An aspartate in a loop of the target, a phosphomannomutase from Rhodobacterales, sits beside strands that carry both glutamates and nonpolar side chains. The binder is a 124-residue nanobody that meets this surface with its CDR2 and CDR3 loops.

Target sequence: MFTIEHEFDSTVITLVDEGQVPLQEDVVVNGFEECITVEQYDTRLNQIQKITLSIAQMRDLGAAISLPEGVYSRSDALPSGALTSDTQSSDTQS

Starting nanobody: QVQLVESVGGLVQPGDSLRLSCAASGPDFDKLGFAWFRQVPGKEREFVSHIRYDGSTQYADSVEGRFTISRDSAKRTVYLQMNTLAPEDTAAYYCAASSFRGFRMRHPGQYESWGQGTLVTVSS

The two are predicted to dock like this:
């Protein structure tokens, strides 16, 4: 589950894990004009951890996890080299 | 940084009700989430309830159905209505605030500001 809120100078996205136990802590993603921050409470350190990403890094992460090979699956685990993308090369560029 | 001041607690009998308030002074009340924690001597602070800036609430299992957290933006105050009080509810109650916009805000380390606490005693 997620929520999106628009502030004056930022967008705030909150992620709540509803998957399989053990559930991960909530994630808050702050989108600014020039960067994105990702925040989460670390139960071991008892503090909020923060990572700063460029807009480009966030887009690359989104693109990567949208591909089958970008998401780990135990049922899809294969011998070394089996996850190569063997699709026909497309030289089309826009 | 927000400053938090809890109301005076009290001594009550089992089955009684009591309402705590937490006055918040400082910037951006409407952007903050608030929580109540409680502590019995010799134990860690225990999560009681949380209210998000959007009004969403969470409760510890031990108080759900008996306690209600609320907020009043005009008065810049957070409340804890405690109904059907029992001796196990005896504790020091603390108000806490955070700018972190999580929903599952059960850990004391998620909170940036704390009140000094107020004692609630339920006679046995």
């Amino acid at each position: 589950m997620f929520t999106i809120e628009h502030e004056f100078d930022s967008t705030v996205i909150t992620l709540v894990d509803e998957g399989q136990v053990p559930l991960q802590e909530d994630v808050v993603v702050n989108g600014f004009e020039e960067c994105i921050t990702v925040e989460q409470y670390d139960t071991r350190l008892n503090q909020i951890q923060k990572i700063t990403l460029s807009i480009a890094q966030m887009r690359d992460l989104g693109a990567a996890i949208s591909l089958p090979e970008g998401v780990y699956s135990r049922s899809d685990a294969l011998p070394s080299g089996a996850l190569t993308s063997d699709t026909q090369s497309s030289d089309t560029q826009s | 940084q927000v400053q938090l001041v809890e109301s005076v607690g009290g001594l009550v009998q089992p089955g009684d009700s009591l309402r705590l308030s937490c006055a918040a002074s400082g910037p951006d009340f409407d952007k903050l989430g608030f929580a109540w924690f409680r502590q019995v001597p010799g134990k860690e602070r225990e999560f009681v309830s949380h209210i998000r800036y959007d009004g969403s609430t969470q409760y510890a299992d031990s108080v759900e159905g008996r306690f209600t957290i609320s907020r009043d933006s005009a008065k810049r105050t957070v409340y804890l209505q405690m109904n059907t009080l029992a001796p196990e509810d005896t504790a020091a109650y603390y108000c806490a605030a955070s700018s972190f916009r999580g929903f599952r805000m059960r850990h004391p380390g998620q909170y940036e500001s704390w009140g000094q606490g107020t004692l609630v005693t339920v006679s046995s």

Every structure and binding effect here is computed, and none is measured. Numbering runs sequentially along each chain, with no antibody scheme.

At the start, the binder's CDR3 holds that aspartate, target D26, through backbone hydrogen bonds, while binder R101 pairs with target E5 and E7. All edits are in the binder, and each mutant is compared with the working design, the best so far.

## Lysine at 103

Q: What's the verdict on F to K at position 103?

A: Neutral, with predicted binding about unchanged. This CDR3 residue loses target T3 and T14 but keeps V16 and its backbone bond to D26. Target E5 trades binder R101 for R52 as its salt-bridge partner, so gains may offset losses.

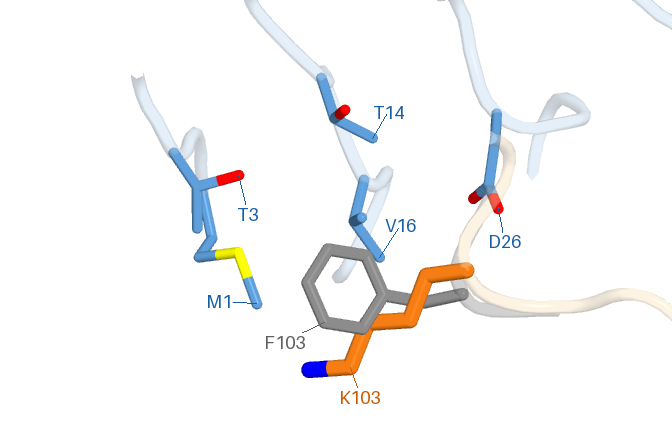
F to K at position 103 near target T3, T14, V16 and D26, with the old side chain gray, the new one orange and target residues blue. Dashes in these pictures mark polar contacts in a single prediction; the text goes by what most predictions agree on, which may be fewer bonds.

## Tryptophan at 101

Q: Does binding get worse or better with R to W at position 101?

A: Most likely neither, by prediction. This CDR3 position gives up its salt bridges to target E5 and E7 and its backbone bond to T14, and binder Y53 loses its bond to E5. The broad indole lies against target E5, E7 and V12, which may compensate.

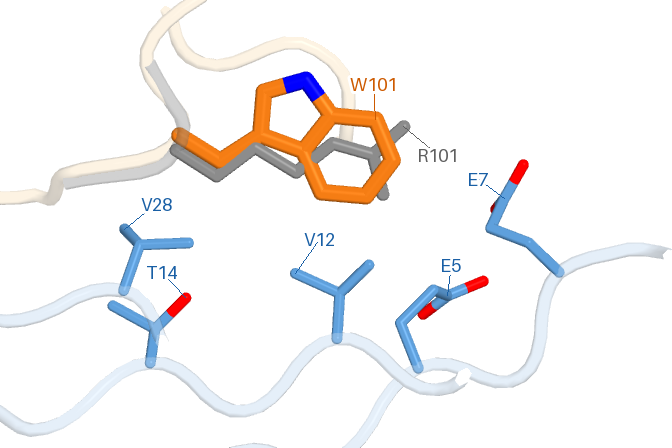
R to W at position 101, with target E5, E7 and V12.

## Alanine at 102

Q: Where does G to A at position 102 stand against the working design?

A: Ahead in predicted binding, and the edit is kept. Glycine only grazes target T14, D26 and V28, whereas alanine rests against D26. Its methyl may fill a small gap and steady CDR3. Binder R52 also gains a salt bridge to target E5, though binder D54 comes near that like charge.

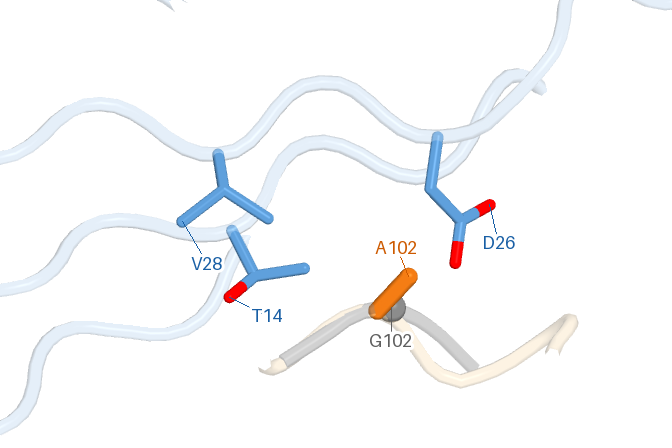
G to A at position 102, with target T14, D26 and V28.

## Isoleucine at 110

Q: What happens to affinity with Q to I at position 110?

A: Predicted affinity holds steady. Both side chains lean on target Y41 from CDR3, suggesting that this contact does not need glutamine's amide.

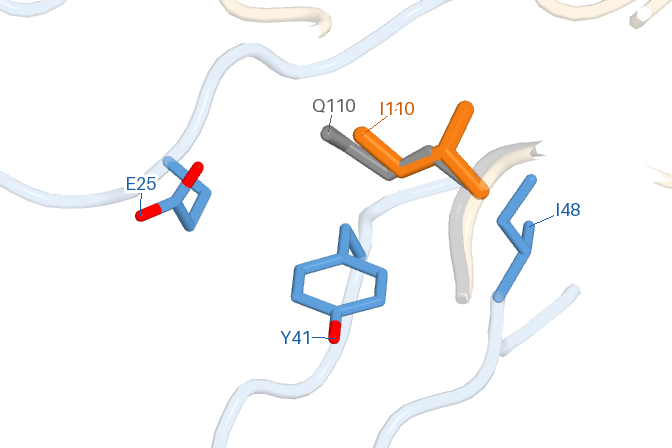
Q to I at position 110, with target Y41.

## Tyrosine at 100

Q: Can F to Y at position 100 out-bind the working design?

A: No, it is predicted to tie. Either CDR3 ring covers target V28, E39 and I48. Tyrosine loses touch with target Q40, and its hydroxyl brings no evident benefit.

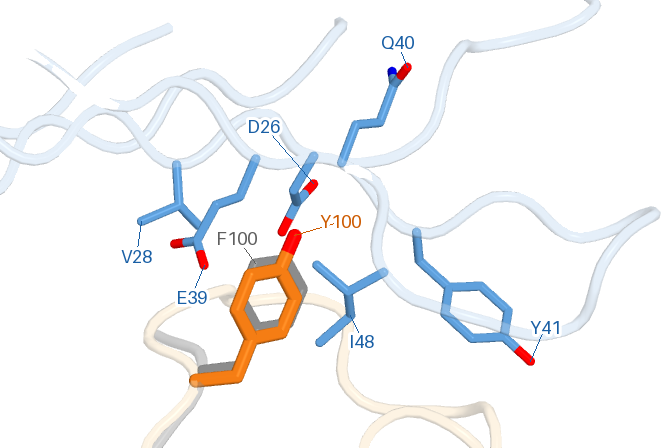
F to Y at position 100, with target V28, E39, Q40 and I48.

## Tyrosine at 101

Q: What's the verdict on R to Y at position 101?

A: Unfavourable, with weaker predicted binding. The salt bridge to target E7 and backbone bond to T14 go, leaving only V12. Unlike tryptophan, tyrosine does not lie against the glutamates, so it may have nothing to offset the loss.

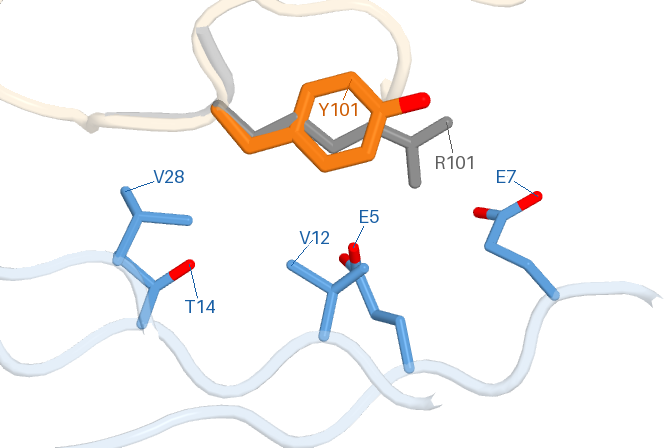
R to Y at position 101, with target E7, V12 and T14.

## Serine at 102, leucine at 103

Q: Is binding worse or better with A to S at position 102 plus F to L at position 103?

A: Most likely neither, as modelled. Serine adds a hydrogen bond to target D26, while the smaller leucine keeps V16 but loses T3 and T14. Binder R104 also loses its bond to the target D17 backbone and its close fit against D26. The edits may cancel, but their effects cannot be separated.

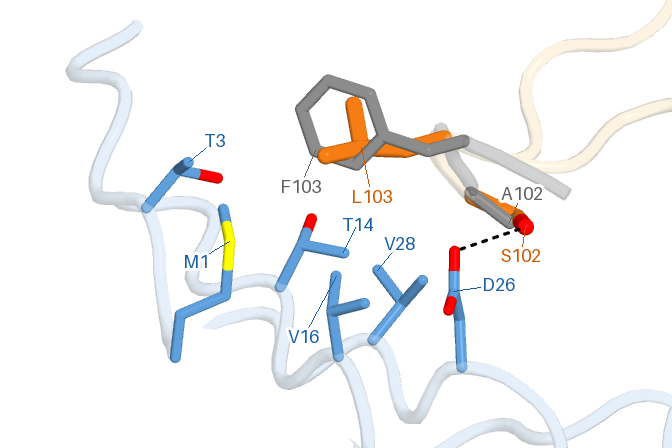
A to S at position 102 and F to L at position 103, with target T3, T14, V16 and D26.

## Histidine at 53

Q: Where does Y to H at position 53 stand?

A: Ahead in computed binding, so it joins A102 in the working design. In CDR2, histidine keeps tyrosine's hydrogen bond to target E5 but no longer presses against it. A smaller polar ring may suit a carboxylate, though the contacts alone do not explain the gain.

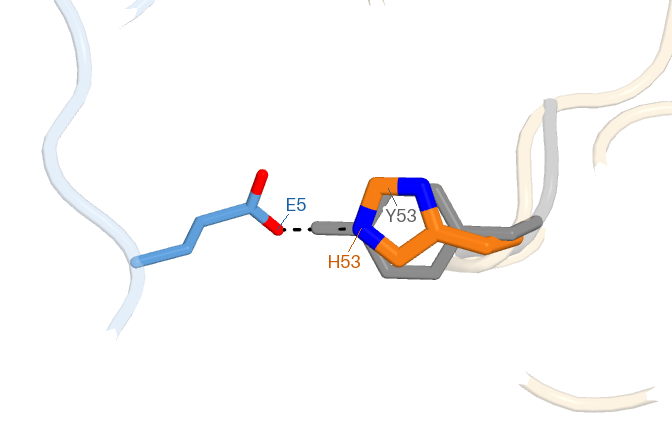
Y to H at position 53, with target E5.

## Tyrosine at 100, alongside H53

Q: What happens to affinity when F to Y at position 100 enters this design?

A: It is expected to hold steady. Tyrosine trades contact with target Q40 for a hydrogen bond to the Y41 backbone, and binder H107 gains one to target E25. Such bonds may do little more than replace bonds to water.

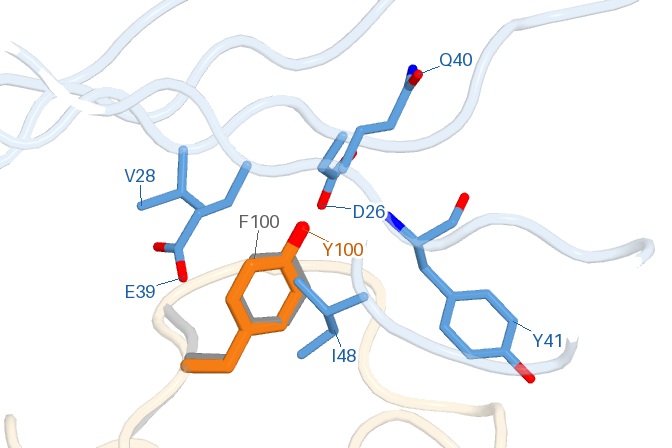
F to Y at position 100, with target Q40 and Y41.

## Lysine at 102

Q: Can A to K at position 102 out-bind the working design?

A: No, it is predicted to fall far short. Alanine sits against target D26, but with lysine the complex cannot be placed reliably, so no new contacts can be read. Despite its complementary charge, lysine is probably too long for a spot that accepts glycine, alanine and serine.

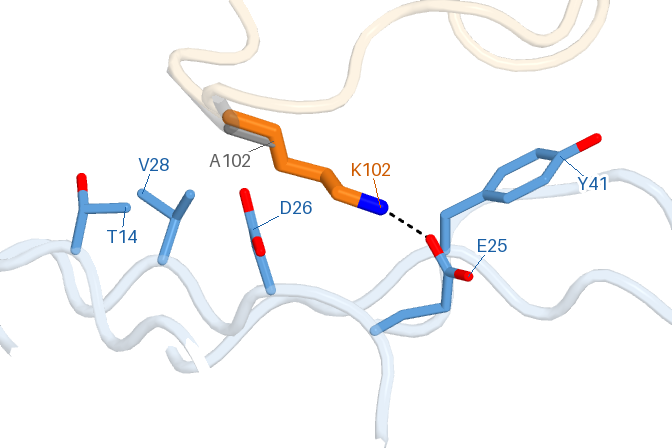
A to K at position 102, with target T14, D26 and V28.

## Leucine at 101

Q: What's the verdict on R to L at position 101?

A: Unfavourable, as computed binding weakens. Leucine retains target V12 but loses the salt bridges to E5 and E7 and the backbone bond to T14. Binder R52 picks up a bond to target T14, apparently too little to compensate.

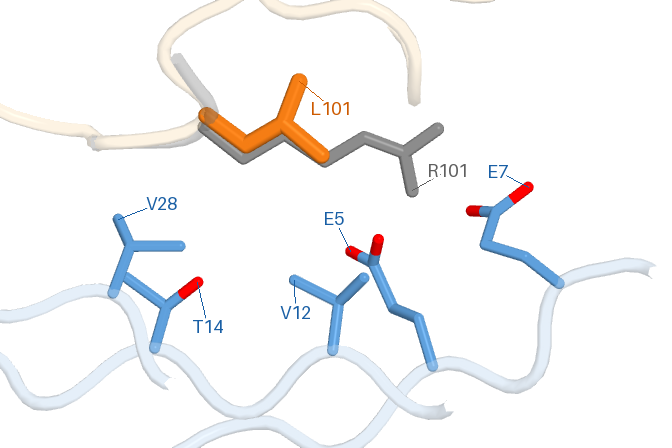
R to L at position 101, with target E5, E7, V12 and T14.

## Lysine at 104

Q: Does R to K at position 104 make binding worse or better?

A: Most likely neither, the prediction says. Lysine keeps this CDR3 position's backbone bond and close contact with target D26 but loses the salt bridge, which therefore seems dispensable.

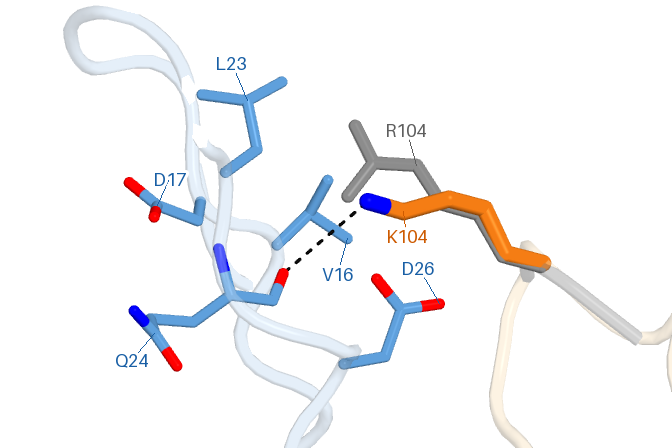
R to K at position 104, with target D26.

## Glutamate at 101

Q: Where does R to E at position 101 stand?

A: Far behind in predicted binding. Arginine's links to target E5, E7, V12 and T14 give way to glancing contact with T14 and V28. The target's glutamates probably repel the new negative charge.

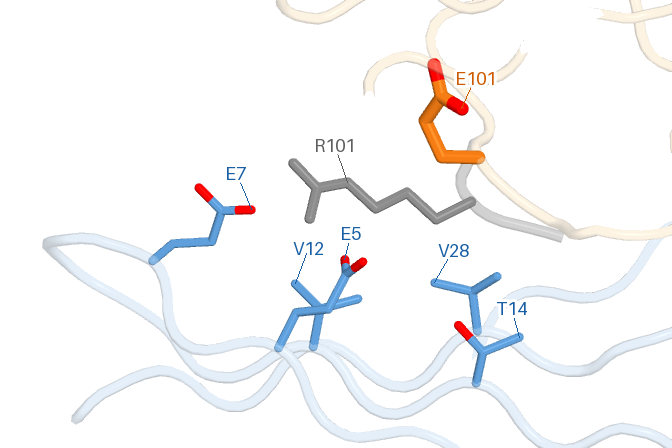
R to E at position 101, with target E5, E7, T14 and V28.

## Leucine at 52, isoleucine at 101

Q: What happens to affinity with R to L at position 52 plus R to I at position 101?

A: Predicted affinity falls sharply. Leucine in CDR2 makes no lasting target contact, and isoleucine only brushes target T14 and V28. The salt bridges to target E5 and E7 vanish, a plausible cause, though neither edit's share is isolated.

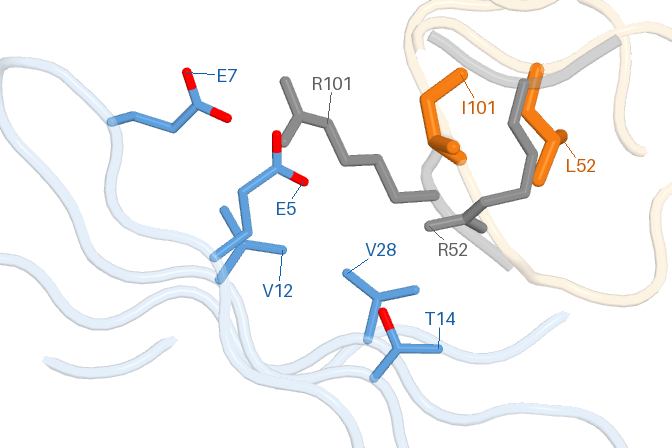
R to L at position 52 and R to I at position 101, with target E5, E7, T14 and V28.

## Threonine at 52

Q: Can R to T at position 52 out-bind the working design?

A: No, it falls short in the prediction. Short, uncharged threonine cannot replace the salt bridge to target E5, and binder F103 loses contact with target T14. R52 thus seems useful even with R101 present.

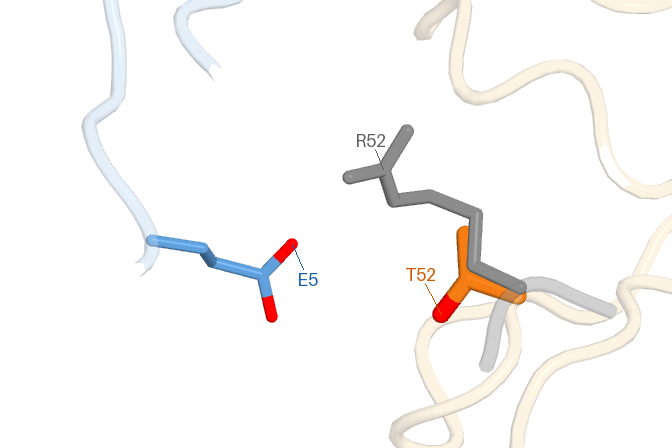
R to T at position 52, with target E5.

## Histidine at 104, threonine at 108

Q: What's the verdict on R to H at position 104 plus P to T at position 108?

A: Favourable: predicted binding improves, and both edits are kept. Histidine stays against target D26, retaining the backbone bond and swapping the salt bridge for a hydrogen bond. Further along CDR3, where proline has no lasting contact, threonine bonds to target N46, as does the backbone of binder G109. This extra foothold may help, but neither edit can be credited alone.

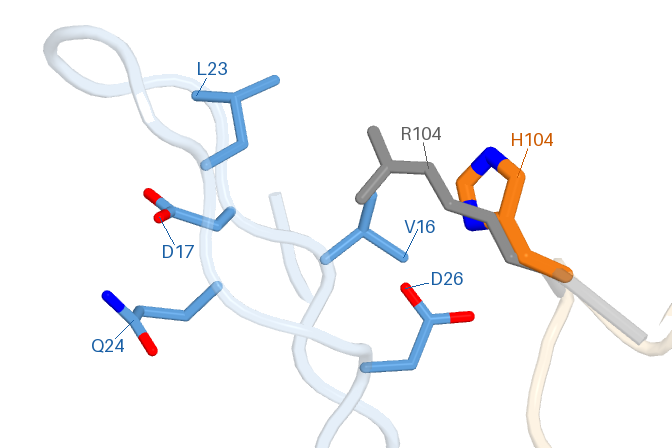
R to H at position 104, with target V16 and D26.

## Tyrosine at 100, alongside H104 and T108

Q: Is binding now worse or better with F to Y at position 100?

A: Most likely neither, as computed. Tyrosine again keeps target V28, E39 and I48 and exchanges Q40 for a bond to the Y41 backbone, apparently an even trade. Phenylalanine stays.

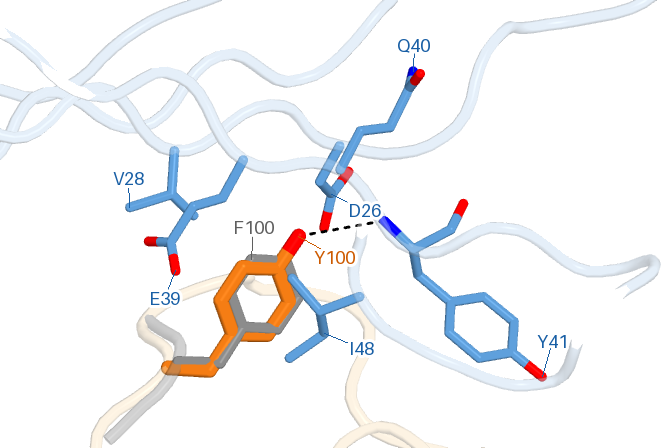
F to Y at position 100, with target V28, E39, Y41 and I48.

## What this target wants

The best design carries Y to H at position 53, G to A at position 102, R to H at position 104 and P to T at position 108. Its predicted binding is far better than the start's, and its interface is modelled with confidence.

Final nanobody: QVQLVESVGGLVQPGDSLRLSCAASGPDFDKLGFAWFRQVPGKEREFVSHIRHDGSTQYADSVEGRFTISRDSAKRTVYLQMNTLAPEDTAAYYCAASSFRAFHMRHTGQYESWGQGTLVTVSS

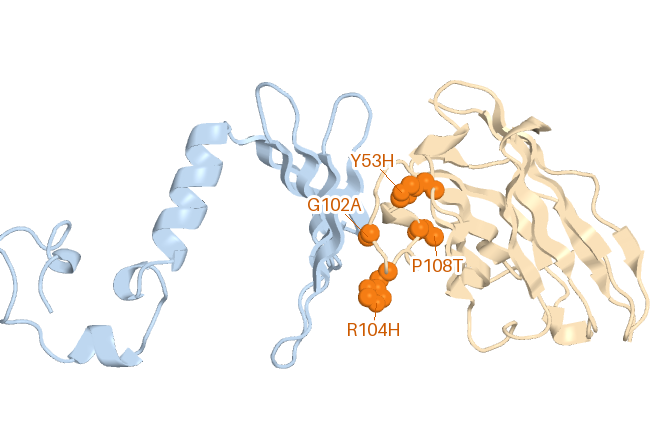
The final complex, target pale blue and binder pale orange, with side chains that differ from the start as orange spheres.

The predictions favor arginines at binder positions 52 and 101 facing the target's E5 and E7, with histidine at 53 bonding to E5. They favor a small side chain at 102, notably alanine, against target D26, which the backbone of binder 103 and 104 also holds. Histidine at 104 and threonine at 108 are favored as a pair, bonding to target D26 and N46.

Either phenylalanine or tyrosine at binder 100 covers target V28 and I48, while 103 and 110 tolerate the changes tried. The predictions argue against lysine at 102, removing R52, and above all negative charge at 101, where only tryptophan matches arginine among the replacements tried.